Engineer: The target is an AP2 domain-containing protein from Burkholderiales, possibly just one domain of it: MLYREVEIFNGDRYRVPQCIQRIDHRATHGWQLRYGGTRLFSDGSKDGSGAEAALALATRELLRRIGTLEAPTTLQSAPSANKASGLPPGISGPIVRGRAGGRARDCSLAVLLPRFGEAARRRSVYIATEGTFTQAKLRAAVKRAVAMRAEAEEAYRKAATRARRAEAKVIRAMLLAGEFRRRAPREAKKAA

The starting minibinder is: DEKYSKMSDKEAAKEFRKLFRKYGFGPEYIDAFESYFPGSLRSFLSNPDAEERVKKLKKIIDE

Structure prediction before any mutation:
């Protein structure tokens, strides 16, 4: 569940979107937005009576930031400084594999293909056998692997942007529909 | 009703997604609704106003 129920210092409970956190520390009471920087939306009261209004303001600002900022990604943009091969990010090898019944081994590159919302997919890009290997074949295989990875990265970025924009519209629609309304912590909501 | 109160969380998520697909939401929107919806999906589904709430959300998003 990407949202959570939060109890504030006075016992009231709220359902809170991701990226918004409750602050109840000494005299400070409010909602801290943590998306594209931090901002505190103070209750404007000391007894928690302003917490619902403050949450609505924080949620509105979250929507604005989601609509104007690029989606966060975890894609690697450069190879590790310690990568001995000098290969681009997400590409490794050559990986040498033995063959049944013969001495002719082959080699390939491994390409890690990112997928939004799914585990990354690993693909093999053939280079040559032991008897046919050349540096030209290695360079050609690297070029193919780079192209394959670039296509997967572009698809990932497009899917991440679509997902983030849907989240913004969903949060706004739920706010306008009243789906985030406060509930009293000690009272039954209604008979079953 | 009593069907929904006995439903597993997996079954509730399946029915929740089915209801939102019925009203024309695509997968990115359904994923977002499932992720951000307050309370349990089972509780939402058991409420007799569930379809009306989905219709209202659709109207807001389409505007």
């Amino acid at each position: 569940m990407l949202y959570r129920e939060v109890e504030i210092f006075n016992g009231d409970r709220y359902r809170v979107p991701q990226c918004i956190q409750r602050i109840d520390h000494r005299a400070t009471h409010g909602w801290q937005l943590r998306y594209g920087g931090t901002r505190l939306f103070s209750d404007g009261s000391k007894d928690g009576s302003g917490a619902e209004a403050a949450l609505a303001l924080a949620t509105r600002e979250l929507l604005r930031r989601i609509g104007t900022l690029e989606a966060p990604t975890t894609l690697q943009s450069a190879p590790s400084a310690n990568k001995a091969s000098g290969l681009p990010p997400g590409i490794s090898g050559p990986i040498v594999r033995g063959r049944a019944g013969g001495r002719a081994r082959d080699c390939s590159l491994a390409v890690l293909l990112p997928r939004f919302g799914e585990a990354a997919r690993r693909r093999s890009v053939y280079i040559a056998t032991e008897g046919t290997f050349t540096q030209a074949k290695l360079r050609a295989a690297v070029k193919r692997a780079v192209a394959m990875r670039a296509e997967a990265e572009e698809a990932y970025r497009k899917a991440a942007t679509r997902a983030r924009r849907a989240e913004a519209k969903v949060i706004r629609a739920m706010l306008l529909a009243g789906e985030f309304r406060r509930r009293a912590p000690r009272e039954a909501k209604k008979a079953a | 009703d009593e069907k929904y109160s006995k439903m597993s969380d997996k079954e509730a998520a399946k029915e929740f997604r089915k209801l939102f697909r019925k009203y024309g939401f695509g997968p990115e929107y359904i994923d977002a609704f499932e992720s951000y919806f307050p309370g349990s999906l089972r509780s939402f589904l058991s409420n007799p106003d569930a379809e009306e709430r989905v219709k209202k959300l659709k109207k807001i998003i389409d505007e």

Analyst: Every structure and binding effect here is a computed prediction, not an experimental measurement.

Engineer: What do p.Tyr29Glu, p.Ile61Val and p.Glu63Gln do to the binder?

Analyst: Computed binding goes down sharply, leaving no reliable pose. Tyr29 in helix 3 rested on the target's Ala166 and Lys169, and Ile61 in helix 5 on its Val170 and Ala173. Residue 63 had no stable contact. Shrinking those nonpolar surfaces may be the cost.

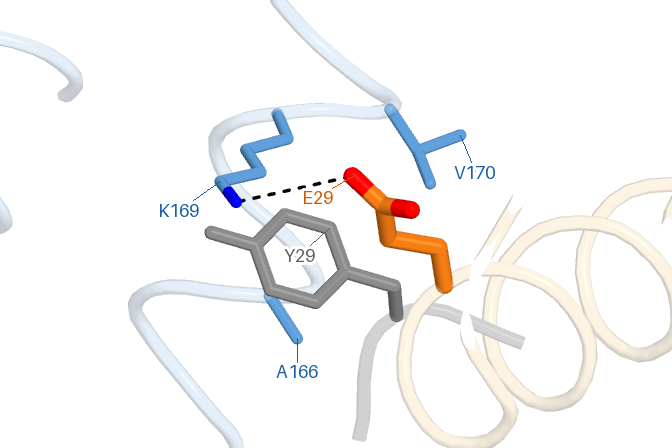
Close-up of p.Tyr29Glu with target Ala166, Lys169 and Val170, showing the old side chain gray, the new orange and the target's residues blue. The close-ups each come from a single predicted structure, whose polar contacts are dashed; the text goes by what most predictions agree on, which may be fewer bonds.

Engineer: And p.Arg21Lys, p.Leu57Tyr and p.Glu63Gln?

Analyst: The modelled interaction holds about steady. Leu57 in helix 5 touched the target's Ala173 and Met174; tyrosine reaches Met174 and Ala177 and hydrogen-bonds to Glu179. Lost packing at binder Glu28, Phe37 and Ile60 may offset that. Positions 21 and 63 stay uninvolved, and the starting design remains the current lead.

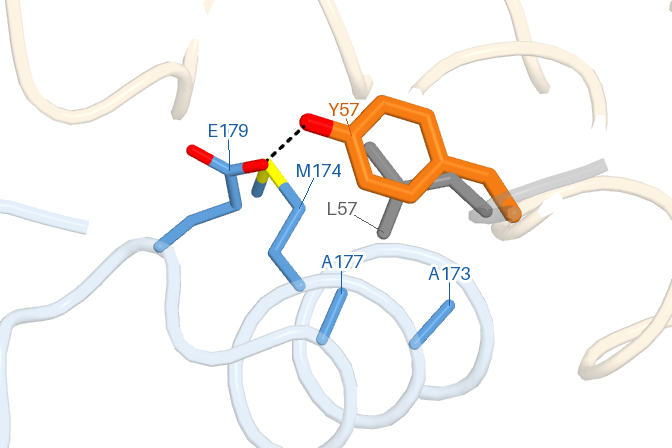
p.Leu57Tyr with target Ala173, Met174, Ala177 and Glu179.

Engineer: What about p.Tyr36Phe with p.Arg53Lys?

Analyst: The modelled interaction gets much weaker, and the binder cannot be placed confidently. Tyr36 in helix 3 lay against the target's Glu167 and Ile171, while Arg53 in helix 5 formed a salt bridge with its Glu179. Lysine keeps the charge but has less reach. Either substitution could be responsible.

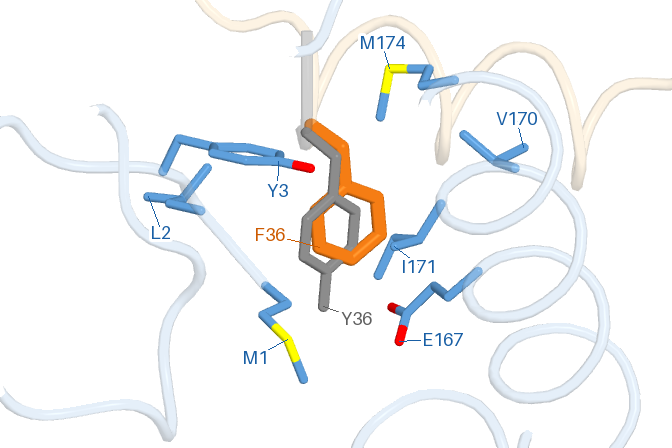
p.Tyr36Phe with target residues including Glu167, Val170 and Ile171.

Engineer: Suppose p.Tyr36Phe comes with p.Pro38Gln instead?

Analyst: Computed binding goes up, making this candidate the current lead. The pose shifts, and Phe36 settles among the target's Tyr3, Arg15, Met174, Glu179 and Phe180, surroundings that plausibly suit a nonpolar ring. Loop residue 38 gives up packing against target Glu179, and both new residues form backbone hydrogen bonds with Arg15. Credit cannot be divided, but the earlier loss now points toward Lys53.

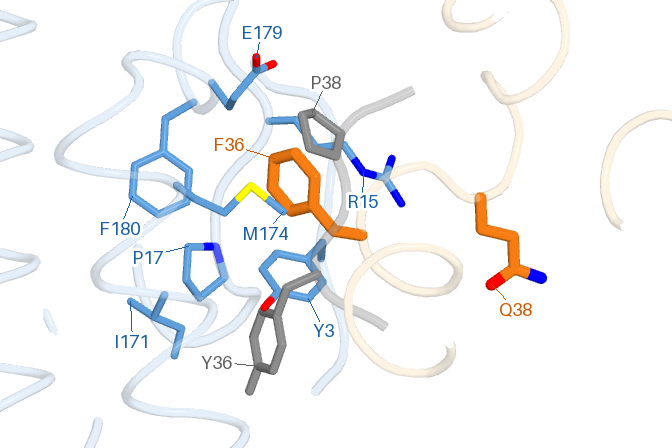
p.Tyr36Phe and p.Pro38Gln with target residues including Tyr3, Arg15, Met174 and Phe180.

Engineer: From there, how do p.Arg53Lys and p.Leu57Lys fare?

Analyst: Computed binding goes far down, with no dependable pose. Arg53 paired with the target's Glu179, and Leu57 covered its Ala173. Lysine may bridge less well at 53 and bring charge onto a nonpolar surface at 57.

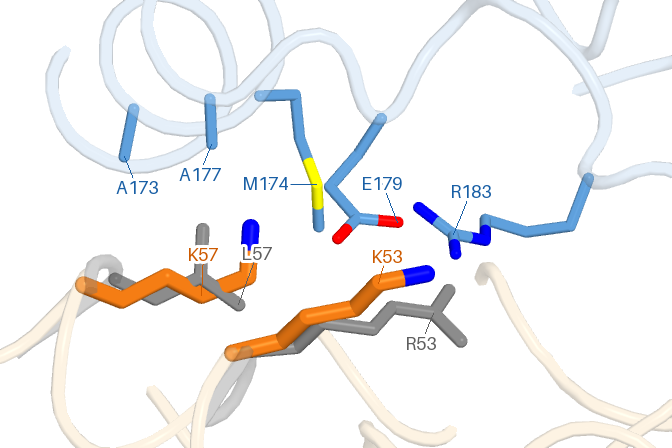
p.Leu57Lys and p.Arg53Lys laid onto the earlier pose, with target residues including Ala173 and Glu179.

Engineer: What follows from p.Glu28Lys, p.Asp49Tyr and p.Arg53Val?

Analyst: A much weaker modelled interaction, without a convincing placement. The substitutions remove the salt bridges from loop residue Asp49 to the target's Arg183 and from Arg53 to its Glu179. Glu28 in helix 3 only grazed target Arg162, which might repel lysine.

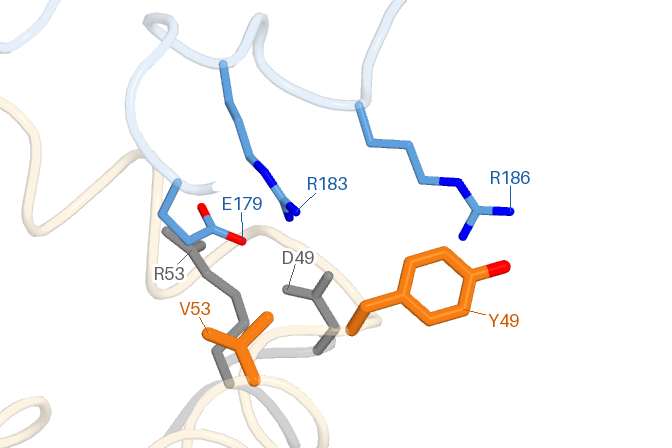
p.Arg53Val and p.Asp49Tyr with target Glu179, Arg183 and Arg186.

Engineer: How about p.Tyr29Trp, p.Gln38Lys and p.Arg53Pro?

Analyst: Computed binding goes down steeply, and the pose becomes uncertain. Tryptophan may crowd Tyr29's place against the target's Ala166, Lys169 and Val170, and Lys38 brings positive charge toward its Arg15. Proline removes the Arg53 salt bridge and could distort helix 5.

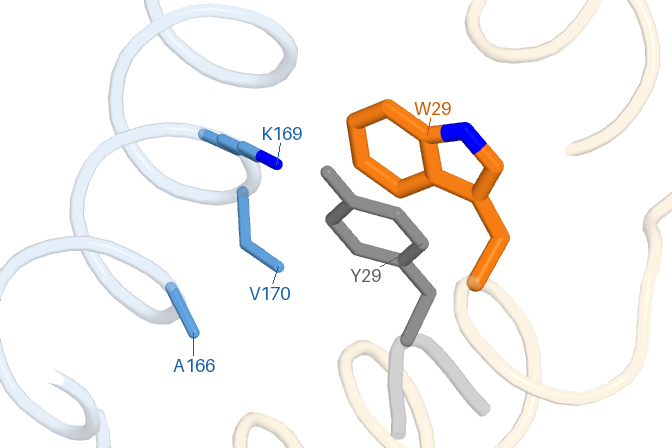
p.Tyr29Trp with target Ala166, Lys169 and Val170.

Engineer: And p.Phe37Ala with p.Arg53Glu?

Analyst: The modelled interaction gets far weaker, with no trustworthy pose. Phe37 in helix 3 leaned on the target's Met174 and Glu179, a space alanine could hardly fill. Glu53 would face that same Glu179 with a like charge.

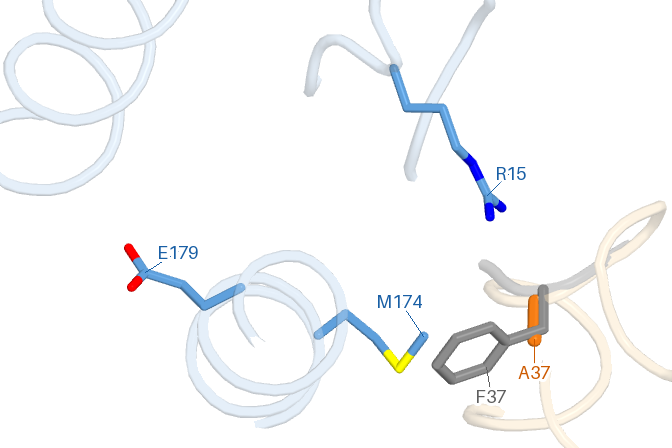
p.Phe37Ala with target Arg15, Met174 and Glu179.

Engineer: What happens with p.Phe36Leu, p.Gln38Glu and p.Ile60Glu?

Analyst: Down goes computed binding, by a wide margin, and no clear pose emerges. Leucine may underfill Phe36's site beside the target's Tyr3 and Phe180. Ile60 in helix 5 covered its nonpolar Ala173, Leu176 and Ala177, poor company for glutamate. Glu38's effect on the backbone bond to target Arg15 is unknown.

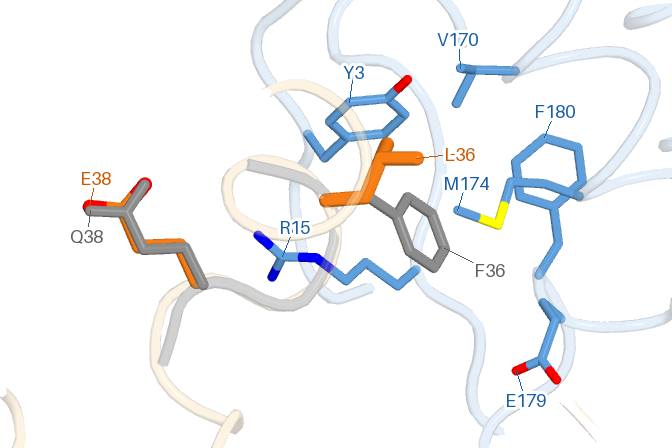
p.Phe36Leu and p.Gln38Glu laid onto the earlier pose, with target residues including Tyr3, Arg15 and Phe180.

Engineer: What of p.Asn47Asp and p.Ile61Ser?

Analyst: The modelled interaction gets much weaker, although a pose survives. Ile61 packed against the target's Lys169 and Ala173, whereas serine only skims Ala173. Loop residue 47 loses its faint contact with target Arg183. Binder Phe36 also leaves Glu179, while Ser40 gains a hydrogen bond to Arg15. Lost nonpolar bulk at 61 is the likelier cause.

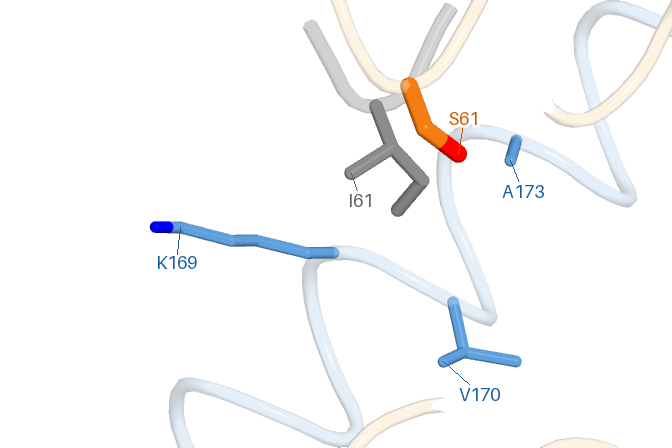
p.Ile61Ser with target Lys169, Val170 and Ala173.

Engineer: And p.Phe33Asp plus p.Arg53His?

Analyst: Computed binding goes down heavily, and the placement is unreliable. Phe33 in helix 3 sat on the target's Val170 and Met174, where aspartate would probably bury a charge. Histidine, shorter and mostly neutral, is unlikely to preserve the bridge to target Glu179.

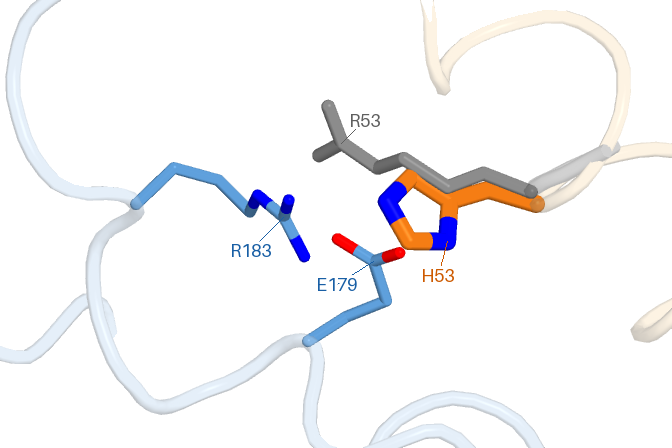
p.Arg53His laid onto the earlier pose, with target Glu179 and Arg183.

Engineer: How do p.Phe33Tyr, p.Phe36Gln and p.Asp49Glu behave?

Analyst: They make the modelled interaction far weaker, leaving the pose unresolved. Both rings touched the target's Met174, and an added hydroxyl at 33 or an amide at 36 may be too polar there. Glu49 keeps the charge that paired with target Arg183, but lengthens the side chain.

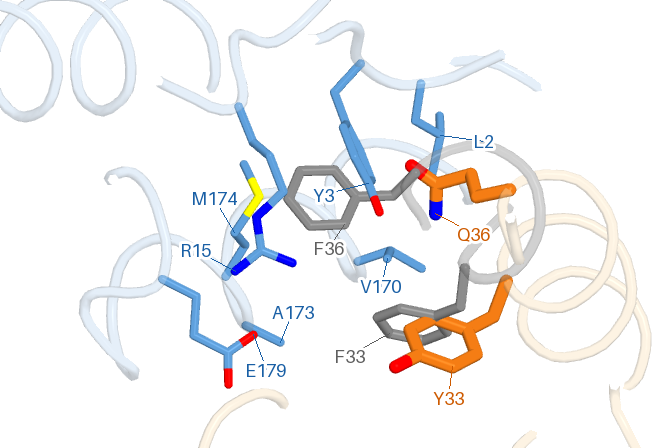
p.Phe36Gln and p.Phe33Tyr with target residues including Tyr3, Val170 and Met174.

Engineer: What about p.Glu34Val, p.Leu57Tyr and p.Ile61Val?

Analyst: The modelled interaction gets stronger, and this candidate becomes the current lead. Residue 57 moves from the target's Ala173 to Met174, Ala177 and Glu179, hydrogen-bonding with the last. Val61 keeps contact with target Lys169 but loses Ala173, and position 34 in helix 3 still has no stable partner. Binder Glu28 gains packing on Arg162 and Ala163, while Tyr29, Phe37 and Ile60 lose some. Tyr57 made the same contacts earlier without a net gain, so it cannot take sole credit.

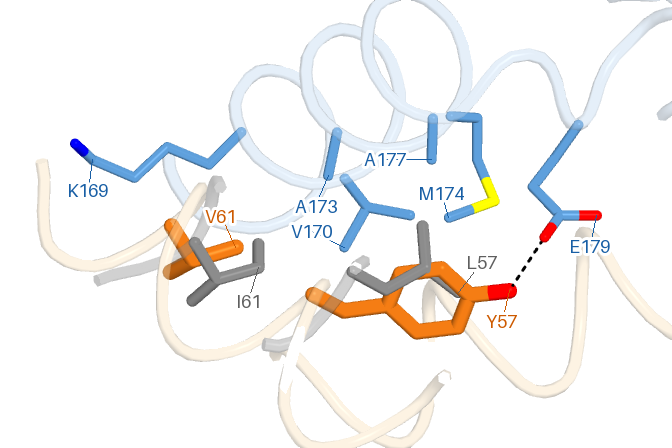
p.Leu57Tyr and p.Ile61Val with target residues including Lys169, Met174, Ala177 and Glu179.

Engineer: On that design, what do p.Arg53Glu and p.Ile60Asn do?

Analyst: Computed binding goes far down, with no credible pose. Glu53 again turns attraction to the target's Glu179 into likely repulsion. Ile60 covered its Ala173 and Leu176 and made a backbone hydrogen bond with Arg172; polar asparagine probably packs less well.

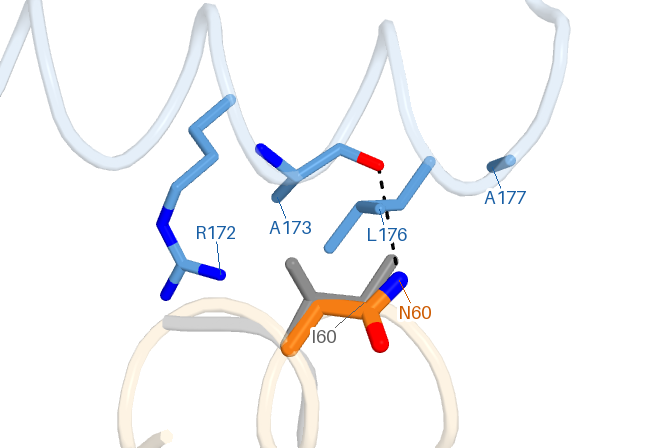
p.Ile60Asn with target Arg172, Ala173, Leu176 and Ala177.

Engineer: And p.Ser35Ala, p.Phe37Ser and p.Tyr57Phe?

Analyst: The modelled interaction gets much weaker, and confidence in the pose is lost. The substitutions remove the Ser35 hydroxyl in helix 3 that bonded to the target's Met1 backbone, the Phe37 ring on its Met174, and the Tyr57 hydroxyl that bonded to its Glu179. Their shares cannot be separated.

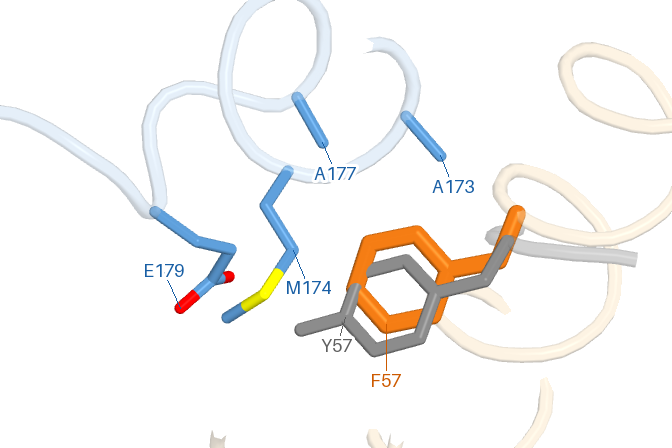
p.Tyr57Phe with target Ala173, Met174, Ala177 and Glu179.

Engineer: What comes of p.Glu28Trp, p.Phe33Gly and p.Ser40Leu?

Analyst: Computed binding goes down sharply, with no settled placement. Glu28 formed a salt bridge with the target's Arg162, and loop residue Ser40 hydrogen-bonded to its Arg182; the replacements cannot reproduce those pairings. Glycine strips Phe33's ring from target Val170 and Met174 and may loosen helix 3.

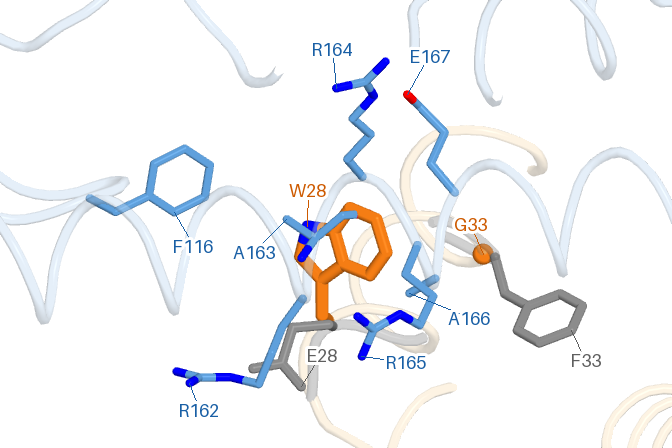
p.Glu28Trp and p.Phe33Gly laid onto the earlier pose, with target residues including Arg162 and Ala163.

Engineer: How about p.Gln38Ser with p.Lys56Leu?

Analyst: Computed binding is essentially unchanged, so the current lead stays. Residue 38 only brushes the target's Arg15 either way. Lys56 in helix 5 rested on its Ala177, which leucine hardly reaches. Both positions appear peripheral here.

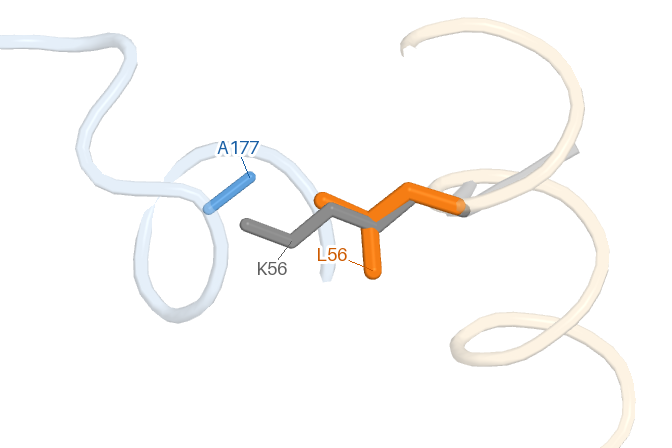
p.Lys56Leu with target Ala177.

Engineer: Which design is best overall?

Analyst: The one carrying p.Glu34Val, p.Tyr36Phe, p.Pro38Gln, p.Leu57Tyr and p.Ile61Val. Its modelled interaction is far stronger than the starting design's, with a confidently predicted interface: DEKYSKMSDKEAAKEFRKLFRKYGFGPEYIDAFVSFFQGSLRSFLSNPDAEERVKKYKKIVDE

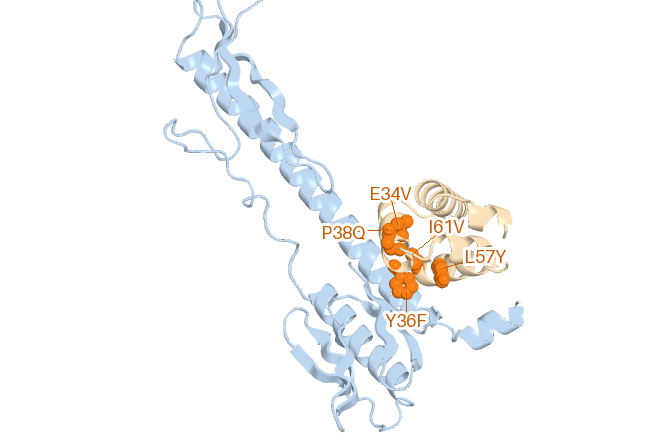
The whole final complex, with the target pale blue, the binder pale orange and side chains that differ from the start as orange spheres.

Engineer: So what does this target want from a binder?

Analyst: The predictions favor nonpolar cover from binder helices 3 and 5 along the target helix from Ala166 to Ala177. That means Tyr29 against Ala166 and Lys169, Phe33 and Phe37 on Met174, Phe36 reaching Tyr3 and Phe180, Ile60 on Ala173 and Leu176, and valine or isoleucine at 61.

Around that core, they favor Arg53 and Tyr57 engaging the target's Glu179, Glu28 pairing with its Arg162, and serines at 35 and 40 bonding to its Met1 backbone and Arg182. Positions 38 and 56 show some tolerance.

They disfavor shrinking the core side chains or making them charged, and every candidate replacing Arg53 loses its pose, even with lysine. Because substitutions always come in groups, these preferences for individual positions remain inferences.